# An antibody Fv against a DUF3107 family protein

The starting design is an antibody Fv that lies across a helix and neighbouring strands of a DUF3107 family protein from an Actinomycetes bacterium. Every structure and binding outcome here comes from computation, not experiment.

Target: MATKKSAETSRIEIRVSVTDSAREIVLESDTTRDEIIAAMNVAMNENSPLILTDHRGRQVIIPASKIGFVEITPPTERKVGFATL

Starting design: VH: DVQLQESGPSLVKPSQTLSLTCSVTGDSVTRDFWSWIRKFPGNRLEYMGYVKNDGSTLYNPSLKSRISITRDTSKNQYYLDLNSVTTEDTATYYCANLRRDYWGQGTLVTVSA VL: DIVLTQSPATLSVTPGNSVSLSCRASQSVLAYTHWYQQKSHESPRLLIKYAIQSESGIPSRFRGRGRGTRFRLSINSVETEDFGMYFCQQSFSGTKTFGGGTKLEIK

Numbering is sequential along each chain. On the target's helix, light-chain Ser28 and Leu30 meet Glu35, while light-chain Phe92 covers Ala38 and Ala39. Light-chain Tyr32 and Tyr50 both rest on target Ile51, in a strand, and light-chain framework Arg67 pairs with target Asp30. Heavy-chain Phe33, Lys52 and Arg99 join light-chain Lys96 around target Asn45, Glu46 and Asn47, where the helix ends.

## Across helix and strands

The first variant has tyrosine in place of heavy-chain Arg99, which hydrogen-bonds to the backbone of target Glu46 and Asn47. The light chain takes leucine in place of Ala31, which grazes the target's strands; leucine in place of Gln53, which bonds to target Gln59; and lysine in place of Phe92, over the helix alanines.

Predicted binding is far weaker. The leucines reach target Ile51 and Ile61, and the lysine target Val42, but the backbone bonds of heavy-chain Arg99 vanish, as do those joining light-chain Tyr32 and Tyr50 to target Ile51 and Gln59. The new packing probably cannot repay these losses.

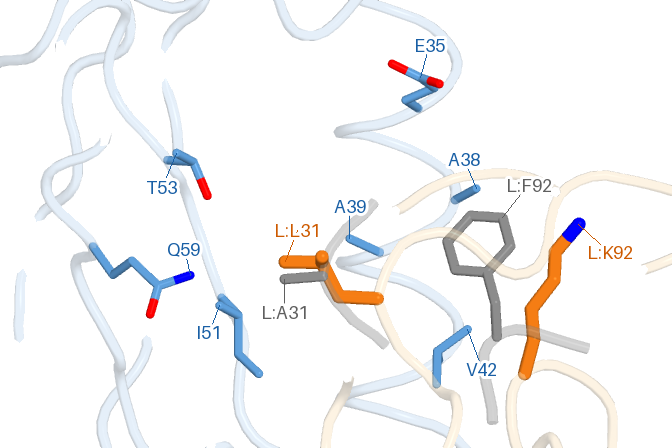
Lysine in place of light-chain Phe92 and leucine in place of Ala31, near target Ala38, Val42 and Ile51, with old side chains gray, new ones orange and target residues blue. Dashes in these pictures mark polar contacts in a single prediction; the description keeps to bonds found in a majority of the models.

## The end of the helix

Arginine in place of heavy-chain Tyr50 alters a residue that only brushes target Glu46. The variant ranks about level with the starting design, which remains the running best. The arginine forms a salt bridge with Glu46, but the cost of stripping water from both charges may cancel the gain.

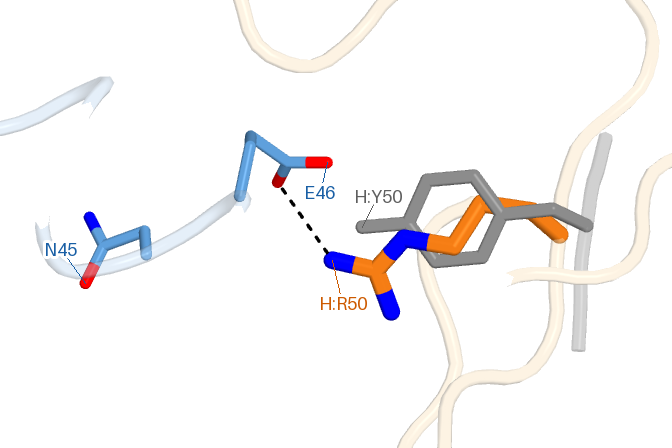
Arginine in place of heavy-chain Tyr50, beside target Asn45 and Glu46.

Serine in place of heavy-chain Phe33 removes a ring that lies against target Glu46. Predicted binding is essentially unchanged, and the change is not kept. Serine makes no lasting contact, which suggests that the ring contributes little overall.

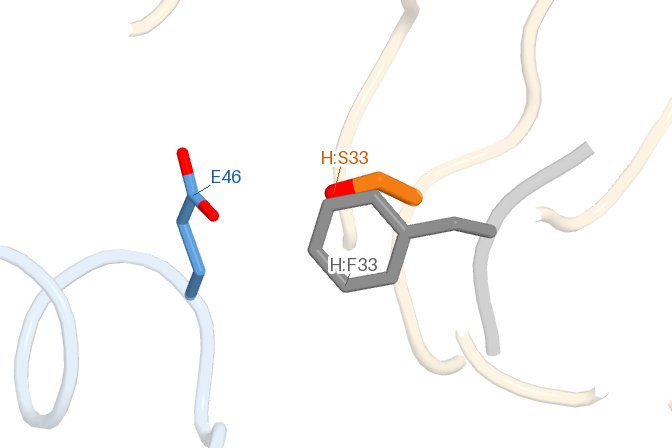
Serine in place of heavy-chain Phe33, with target Glu46.

Leucine in place of heavy-chain Phe33 trades the same ring for a branched side chain. This variant ranks better and becomes the running best. Leucine keeps the contact with target Glu46, heavy-chain Tyr50 now settles against that glutamate too, and light-chain Phe92 reaches target Glu35. A compact hydrophobic residue may let its neighbours draw closer while preserving packing that serine cannot supply.

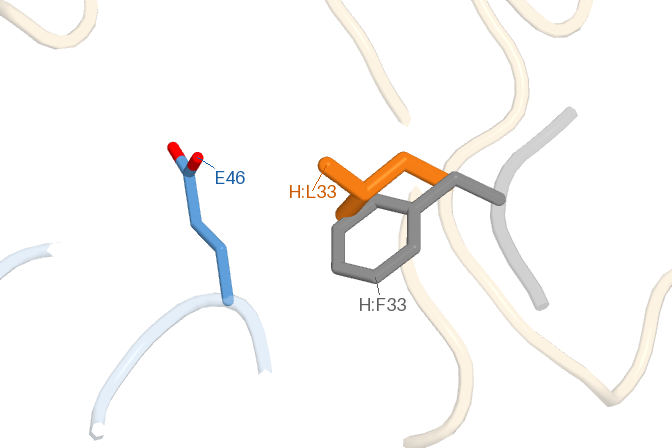
Leucine in place of heavy-chain Phe33, with target Glu46.

## The rings around target Glu46 and Ile51

The next variant has phenylalanine in place of heavy-chain Tyr50 and tyrosine in place of heavy-chain Arg99, which hydrogen-bond to target Glu46 and Asn47 respectively. It also has phenylalanine in place of light-chain Tyr32 and histidine in place of light-chain Tyr50, the two rings on target Ile51.

It ranks far worse and cannot be placed reliably on the target. Lost hydrogen bonds are a plausible cause, including those from light-chain Tyr32 to the backbone of target Pro49 and Ile51, but no single change can be blamed.

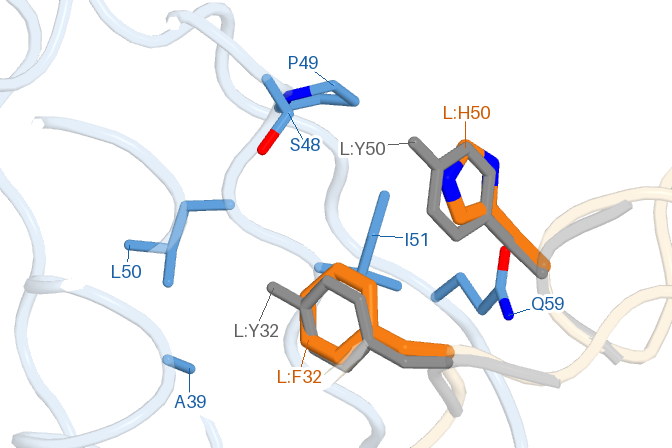
Phenylalanine in place of light-chain Tyr32 and histidine in place of Tyr50, laid onto the earlier pose near target Pro49 and Ile51.

Tryptophan in place of heavy-chain Tyr50 enlarges a ring that touches and hydrogen-bonds to target Glu46. The ranking hardly moves, and the running best stands. Tryptophan only skims target Asn45 and Glu46, so the tyrosine's bond appears dispensable.

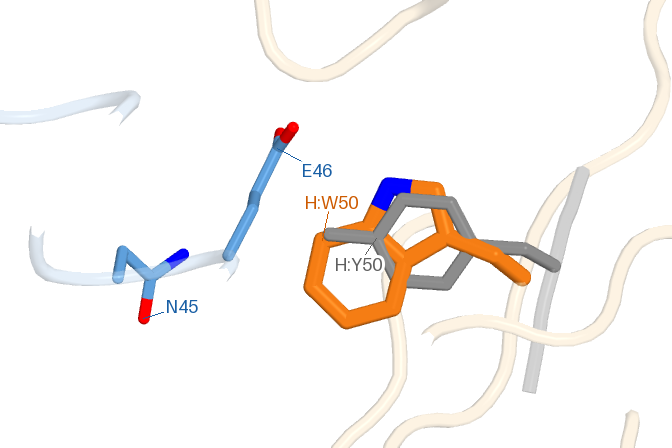
Tryptophan in place of heavy-chain Tyr50, beside target Asn45 and Glu46.

Arginine in place of heavy-chain Leu33, on target Glu46, comes with three light-chain changes: lysine in place of Tyr32 and phenylalanine in place of Tyr50, both on target Ile51, and methionine in place of Phe92, on the helix. Together they are predicted to weaken binding greatly, and no dependable pose emerges. One possible cost is the lysine's charge between nonpolar target Ala39 and Ile51.

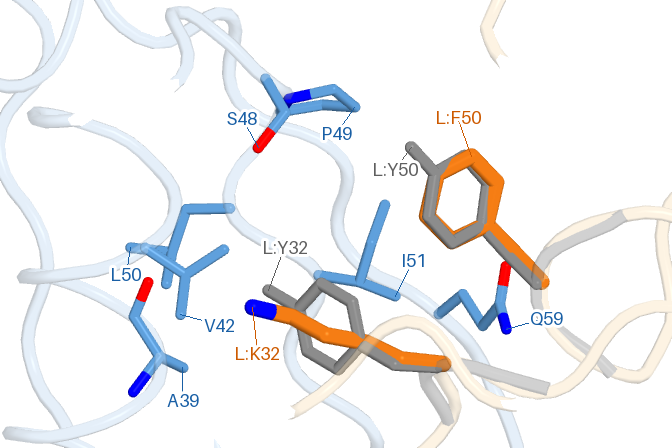
Phenylalanine in place of light-chain Tyr50 and lysine in place of Tyr32, laid onto the earlier pose near target Ala39, Pro49 and Ile51.

## The face of the helix

Alanine in place of heavy-chain Leu33 and serine in place of light-chain Lys96 shorten two partners of target Glu46. The light chain also takes lysine in place of Leu30, which rests on target Thr31 and Glu35, and proline in place of Ser91, which grazes target Val42.

Predicted binding is much weaker, and the Fv sits differently. The new lysine lies against target Val42 and Glu46, while the other three new residues have no steady contact. Giving up both packing and a salt bridge at Glu46 may release the original pose.

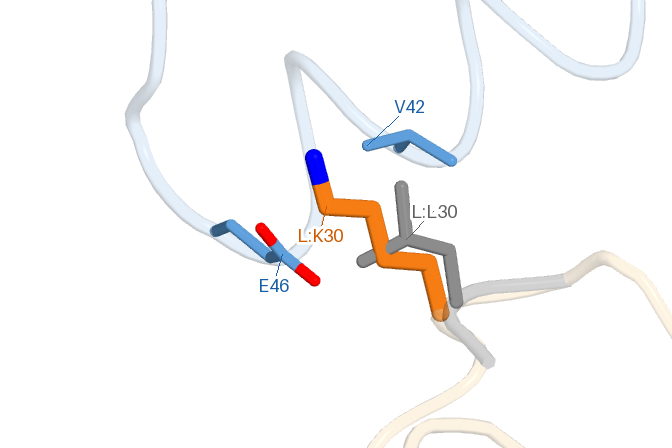
Lysine in place of light-chain Leu30, near target Val42 and Glu46, with the old binder laid onto the new pose.

Another variant has leucine in place of light-chain Ile52, on target Gln59, and tyrosine in place of light-chain Phe92, on target Glu35, Ala38 and Ala39. Serine in place of heavy-chain Asn53 and leucine in place of light-chain Thr95 alter residues with no steady contact.

It ranks about the same and is set aside. The new tyrosine bonds to the backbone of target Glu35, but heavy-chain Tyr50 shifts from target Glu46 to Asn45, and heavy-chain Arg99 loses its bond to target Asn47. Gains and losses seem to balance.

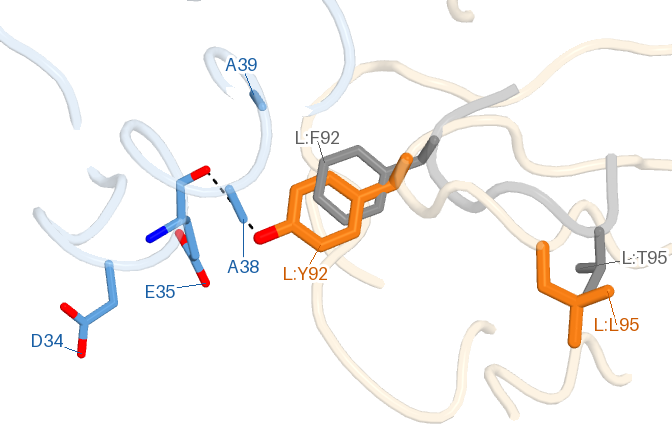
Tyrosine in place of light-chain Phe92 and leucine in place of Thr95, with target Glu35, Ala38 and Ala39.

Glycine in place of light-chain Leu30 removes the side chain lying on target Thr31 and Glu35. Predicted binding holds level, so leucine stays. The glycine backbone bonds to Glu35 and light-chain Ala31 closes onto target Ile51, perhaps making up for the missing side chain.

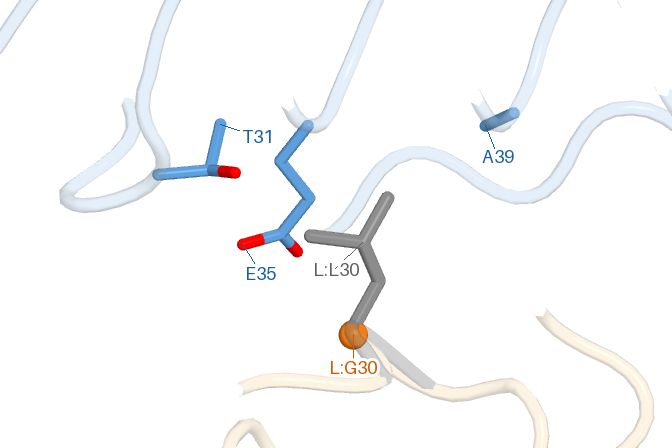
Glycine in place of light-chain Leu30, near target Thr31, Glu35 and Ala39.

## The strands at target Ile51 and Gln59

Tryptophan in place of light-chain Tyr32 and alanine in place of light-chain Tyr50 reshape the cover over target Ile51. With them come alanine in place of heavy-chain Lys52 and aspartate in place of light-chain Ser28, which hydrogen-bond to target Asn45 and Glu35 respectively.

The variant ranks far worse, and its placement is uncertain. Alanine probably leaves target Pro49 uncovered, tryptophan may fit poorly, and aspartate could repel target Glu35.

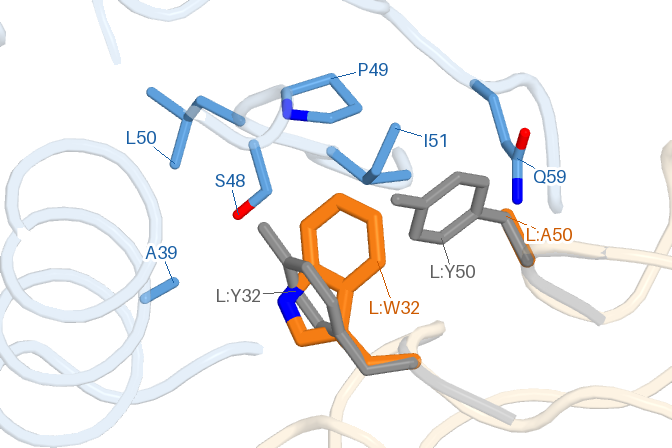
Tryptophan in place of light-chain Tyr32 and alanine in place of Tyr50, laid onto the earlier pose near target Pro49, Ile51 and Gln59.

Next, the light chain takes tryptophan in place of Tyr50, on target Pro49 and Ile51, serine in place of Ala31, at the edge of the strands, and asparagine in place of Ser91, near target Val42. Isoleucine in place of heavy-chain Leu33, on target Glu46, completes the variant.

Predicted binding is weaker. Tryptophan and isoleucine keep their predecessors' contacts and serine bonds to target Thr53, but light-chain Arg67 exchanges its salt bridge with target Asp30 for a bond to the backbone of target Asp54. That exchange may matter, though the contacts give no clear explanation.

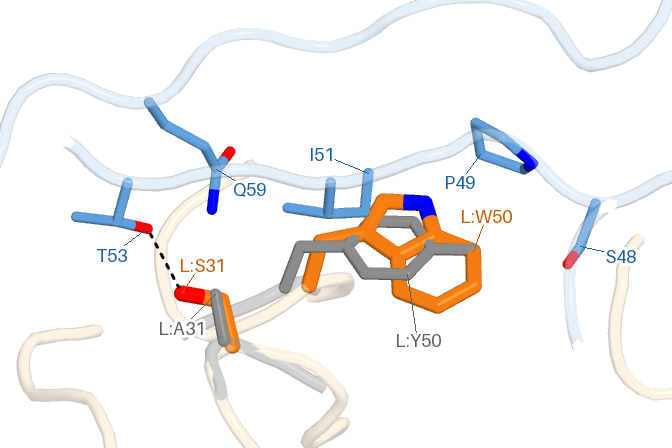
Tryptophan in place of light-chain Tyr50 and serine in place of Ala31, near target Pro49, Ile51 and Thr53.

## The light-chain loops along the helix

One variant combines four light-chain changes: methionine in place of Leu30, on target Thr31 and Glu35; leucine in place of Phe92, on target Glu35, Ala38 and Ala39; glycine in place of Ser93, which has no steady contact; and tyrosine in place of Lys96, the salt-bridge partner of target Glu46.

The set is predicted to strengthen binding, and all four pass into the running best. Methionine extends its reach to target Ala39, leucine still covers both alanines, and glycine stays out of contact. Tyrosine both hydrogen-bonds to target Glu46 and lies against it. A closer fit along the helix, with less charge to desolvate, is a likely reason, though no change is tested alone.

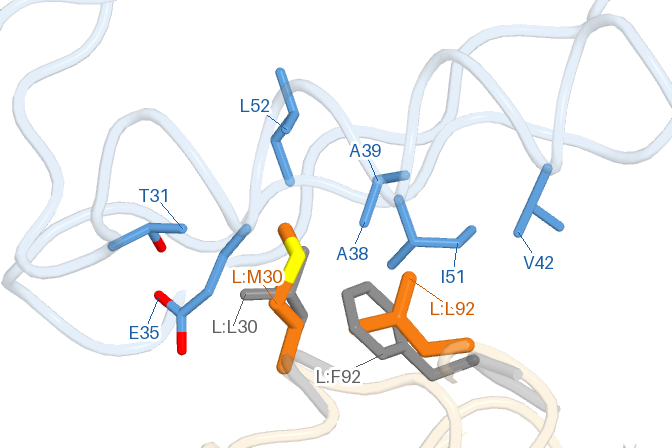
Methionine in place of light-chain Leu30 and leucine in place of Phe92, near target Thr31, Glu35, Ala38 and Ala39.

Lysine in place of heavy-chain Tyr50 and phenylalanine in place of light-chain Tyr96 alter two hydrogen-bond partners of target Glu46. The light chain also takes histidine in place of Tyr32, on target Ala39 and Ile51, and tyrosine in place of Leu92, on the helix alanines. The result ranks far worse and lacks a trustworthy pose. Since heavy-chain position 50 and light-chain position 92 tolerate similar changes in earlier variants, suspicion falls on the two lost light-chain tyrosines.

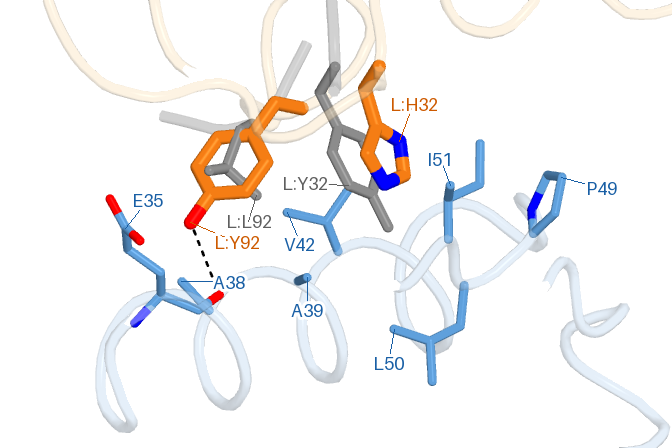
Tyrosine in place of light-chain Leu92 and histidine in place of Tyr32, with target Ala38, Ala39 and Ile51.

Another light-chain set has isoleucine in place of Tyr32, valine in place of Ile52, alanine in place of Ser91 and phenylalanine in place of Tyr96. The old residues meet target Ile51, Gln59, Val42 (faintly) and Glu46 respectively. Predicted binding is far weaker, with no settled placement. Neither tyrosine's replacement has a side chain that can hydrogen-bond, which may account for much of the loss.

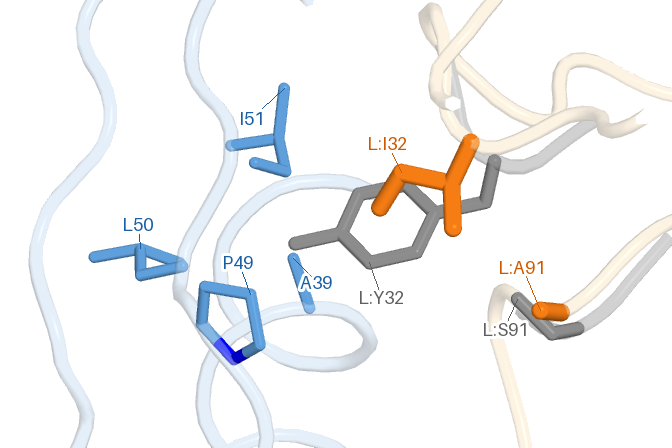
Isoleucine in place of light-chain Tyr32 and alanine in place of Ser91, laid onto the earlier pose near target Ala39 and Ile51.

Asparagine in place of heavy-chain Tyr50 and phenylalanine in place of light-chain Tyr96 again change the partners of target Glu46. They accompany leucine in place of light-chain Tyr32 and arginine in place of light-chain Leu92, both on target Ala39. This variant ranks far worse, and its pose is unresolved. Besides the missing hydroxyls, a charge over the helix alanines probably fits badly.

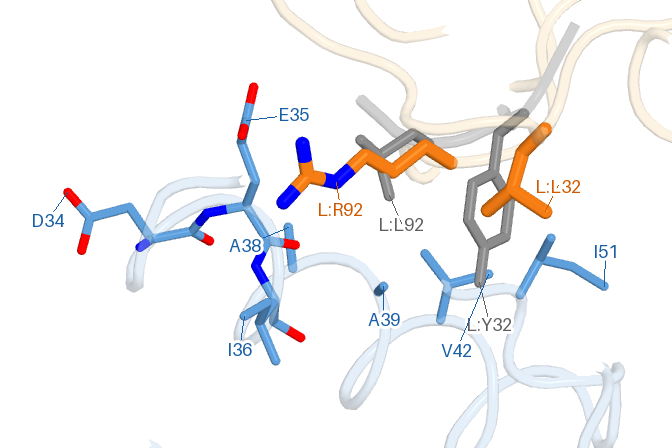
Leucine in place of light-chain Tyr32 and arginine in place of Leu92, laid onto the earlier pose near target Ala38, Ala39 and Ile51.

A further variant has isoleucine in place of light-chain Ala31, which skims the strands, and glutamate in place of light-chain Gln53, bonded to target Gln59. The same chain takes methionine in place of Leu92, on the helix alanines, and leucine in place of Tyr96, on target Glu46.

These changes are predicted to weaken binding sharply, leaving no reliable pose even with light-chain Tyr32 intact. Crowding at the strands, the added charge and the lost bond to target Glu46 are all possible causes.

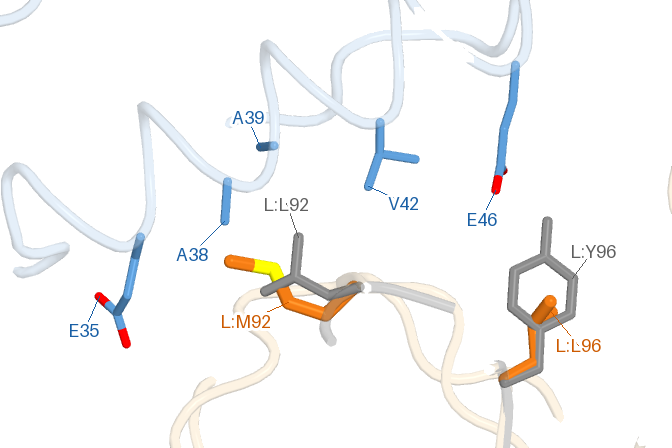
Methionine in place of light-chain Leu92 and leucine in place of Tyr96, laid onto the earlier pose near target Ala38, Ala39 and Glu46.

## The interface as a whole

The best design overall carries heavy-chain Leu33 with light-chain Met30, Leu92, Gly93 and Tyr96. It ranks far better than the start, and its interface is predicted with confidence.

Final design: VH: DVQLQESGPSLVKPSQTLSLTCSVTGDSVTRDLWSWIRKFPGNRLEYMGYVKNDGSTLYNPSLKSRISITRDTSKNQYYLDLNSVTTEDTATYYCANLRRDYWGQGTLVTVSA VL: DIVLTQSPATLSVTPGNSVSLSCRASQSVMAYTHWYQQKSHESPRLLIKYAIQSESGIPSRFRGRGRGTRFRLSINSVETEDFGMYFCQQSLGGTYTFGGGTKLEIK

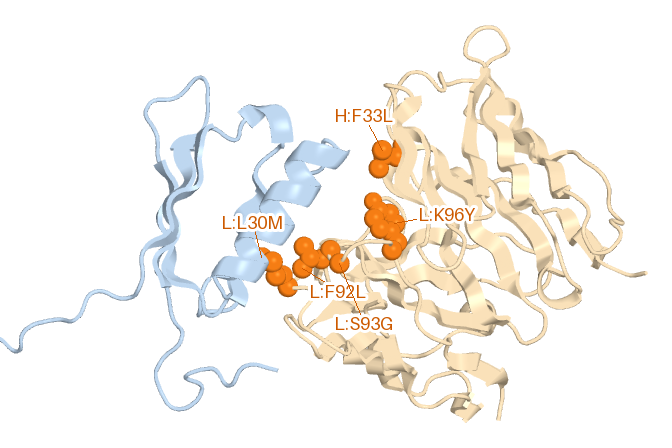
The whole final complex, with the target pale blue, the binder pale orange and side chains that differ from the start as orange spheres.

At the target's strands, the predictions favor tyrosines at light-chain positions 32 and 50, with rings on target Ile51 and hydrogen bonds to its backbone and to target Gln59. Every variant replacing either ranks worse, although always alongside other changes. Light-chain Ile52, Gln53 and Arg67 complete this side.

Along the helix, they favor nonpolar side chains such as light-chain Met30 and Leu92 over the target's alanines. Around target Glu46, they favor packing combined with neutral hydrogen bonding, from light-chain Tyr96 and heavy-chain Leu33, the only change to improve the ranking alone. Heavy-chain Lys52 and Arg99 hold the nearby target backbone, while heavy-chain position 50 tolerates arginine or tryptophan.

Variants with a positive charge at light-chain position 30, 32 or 92, a bulky residue at light-chain position 31, or a replacement for light-chain Tyr96 or heavy-chain Arg99 all rank far worse, so these changes are best avoided, though each is seen only in combination. An extra salt bridge to target Glu46 brings no predicted gain by itself. The predictions favor snug packing that leaves the hydrogen bonds to the target's backbone in place.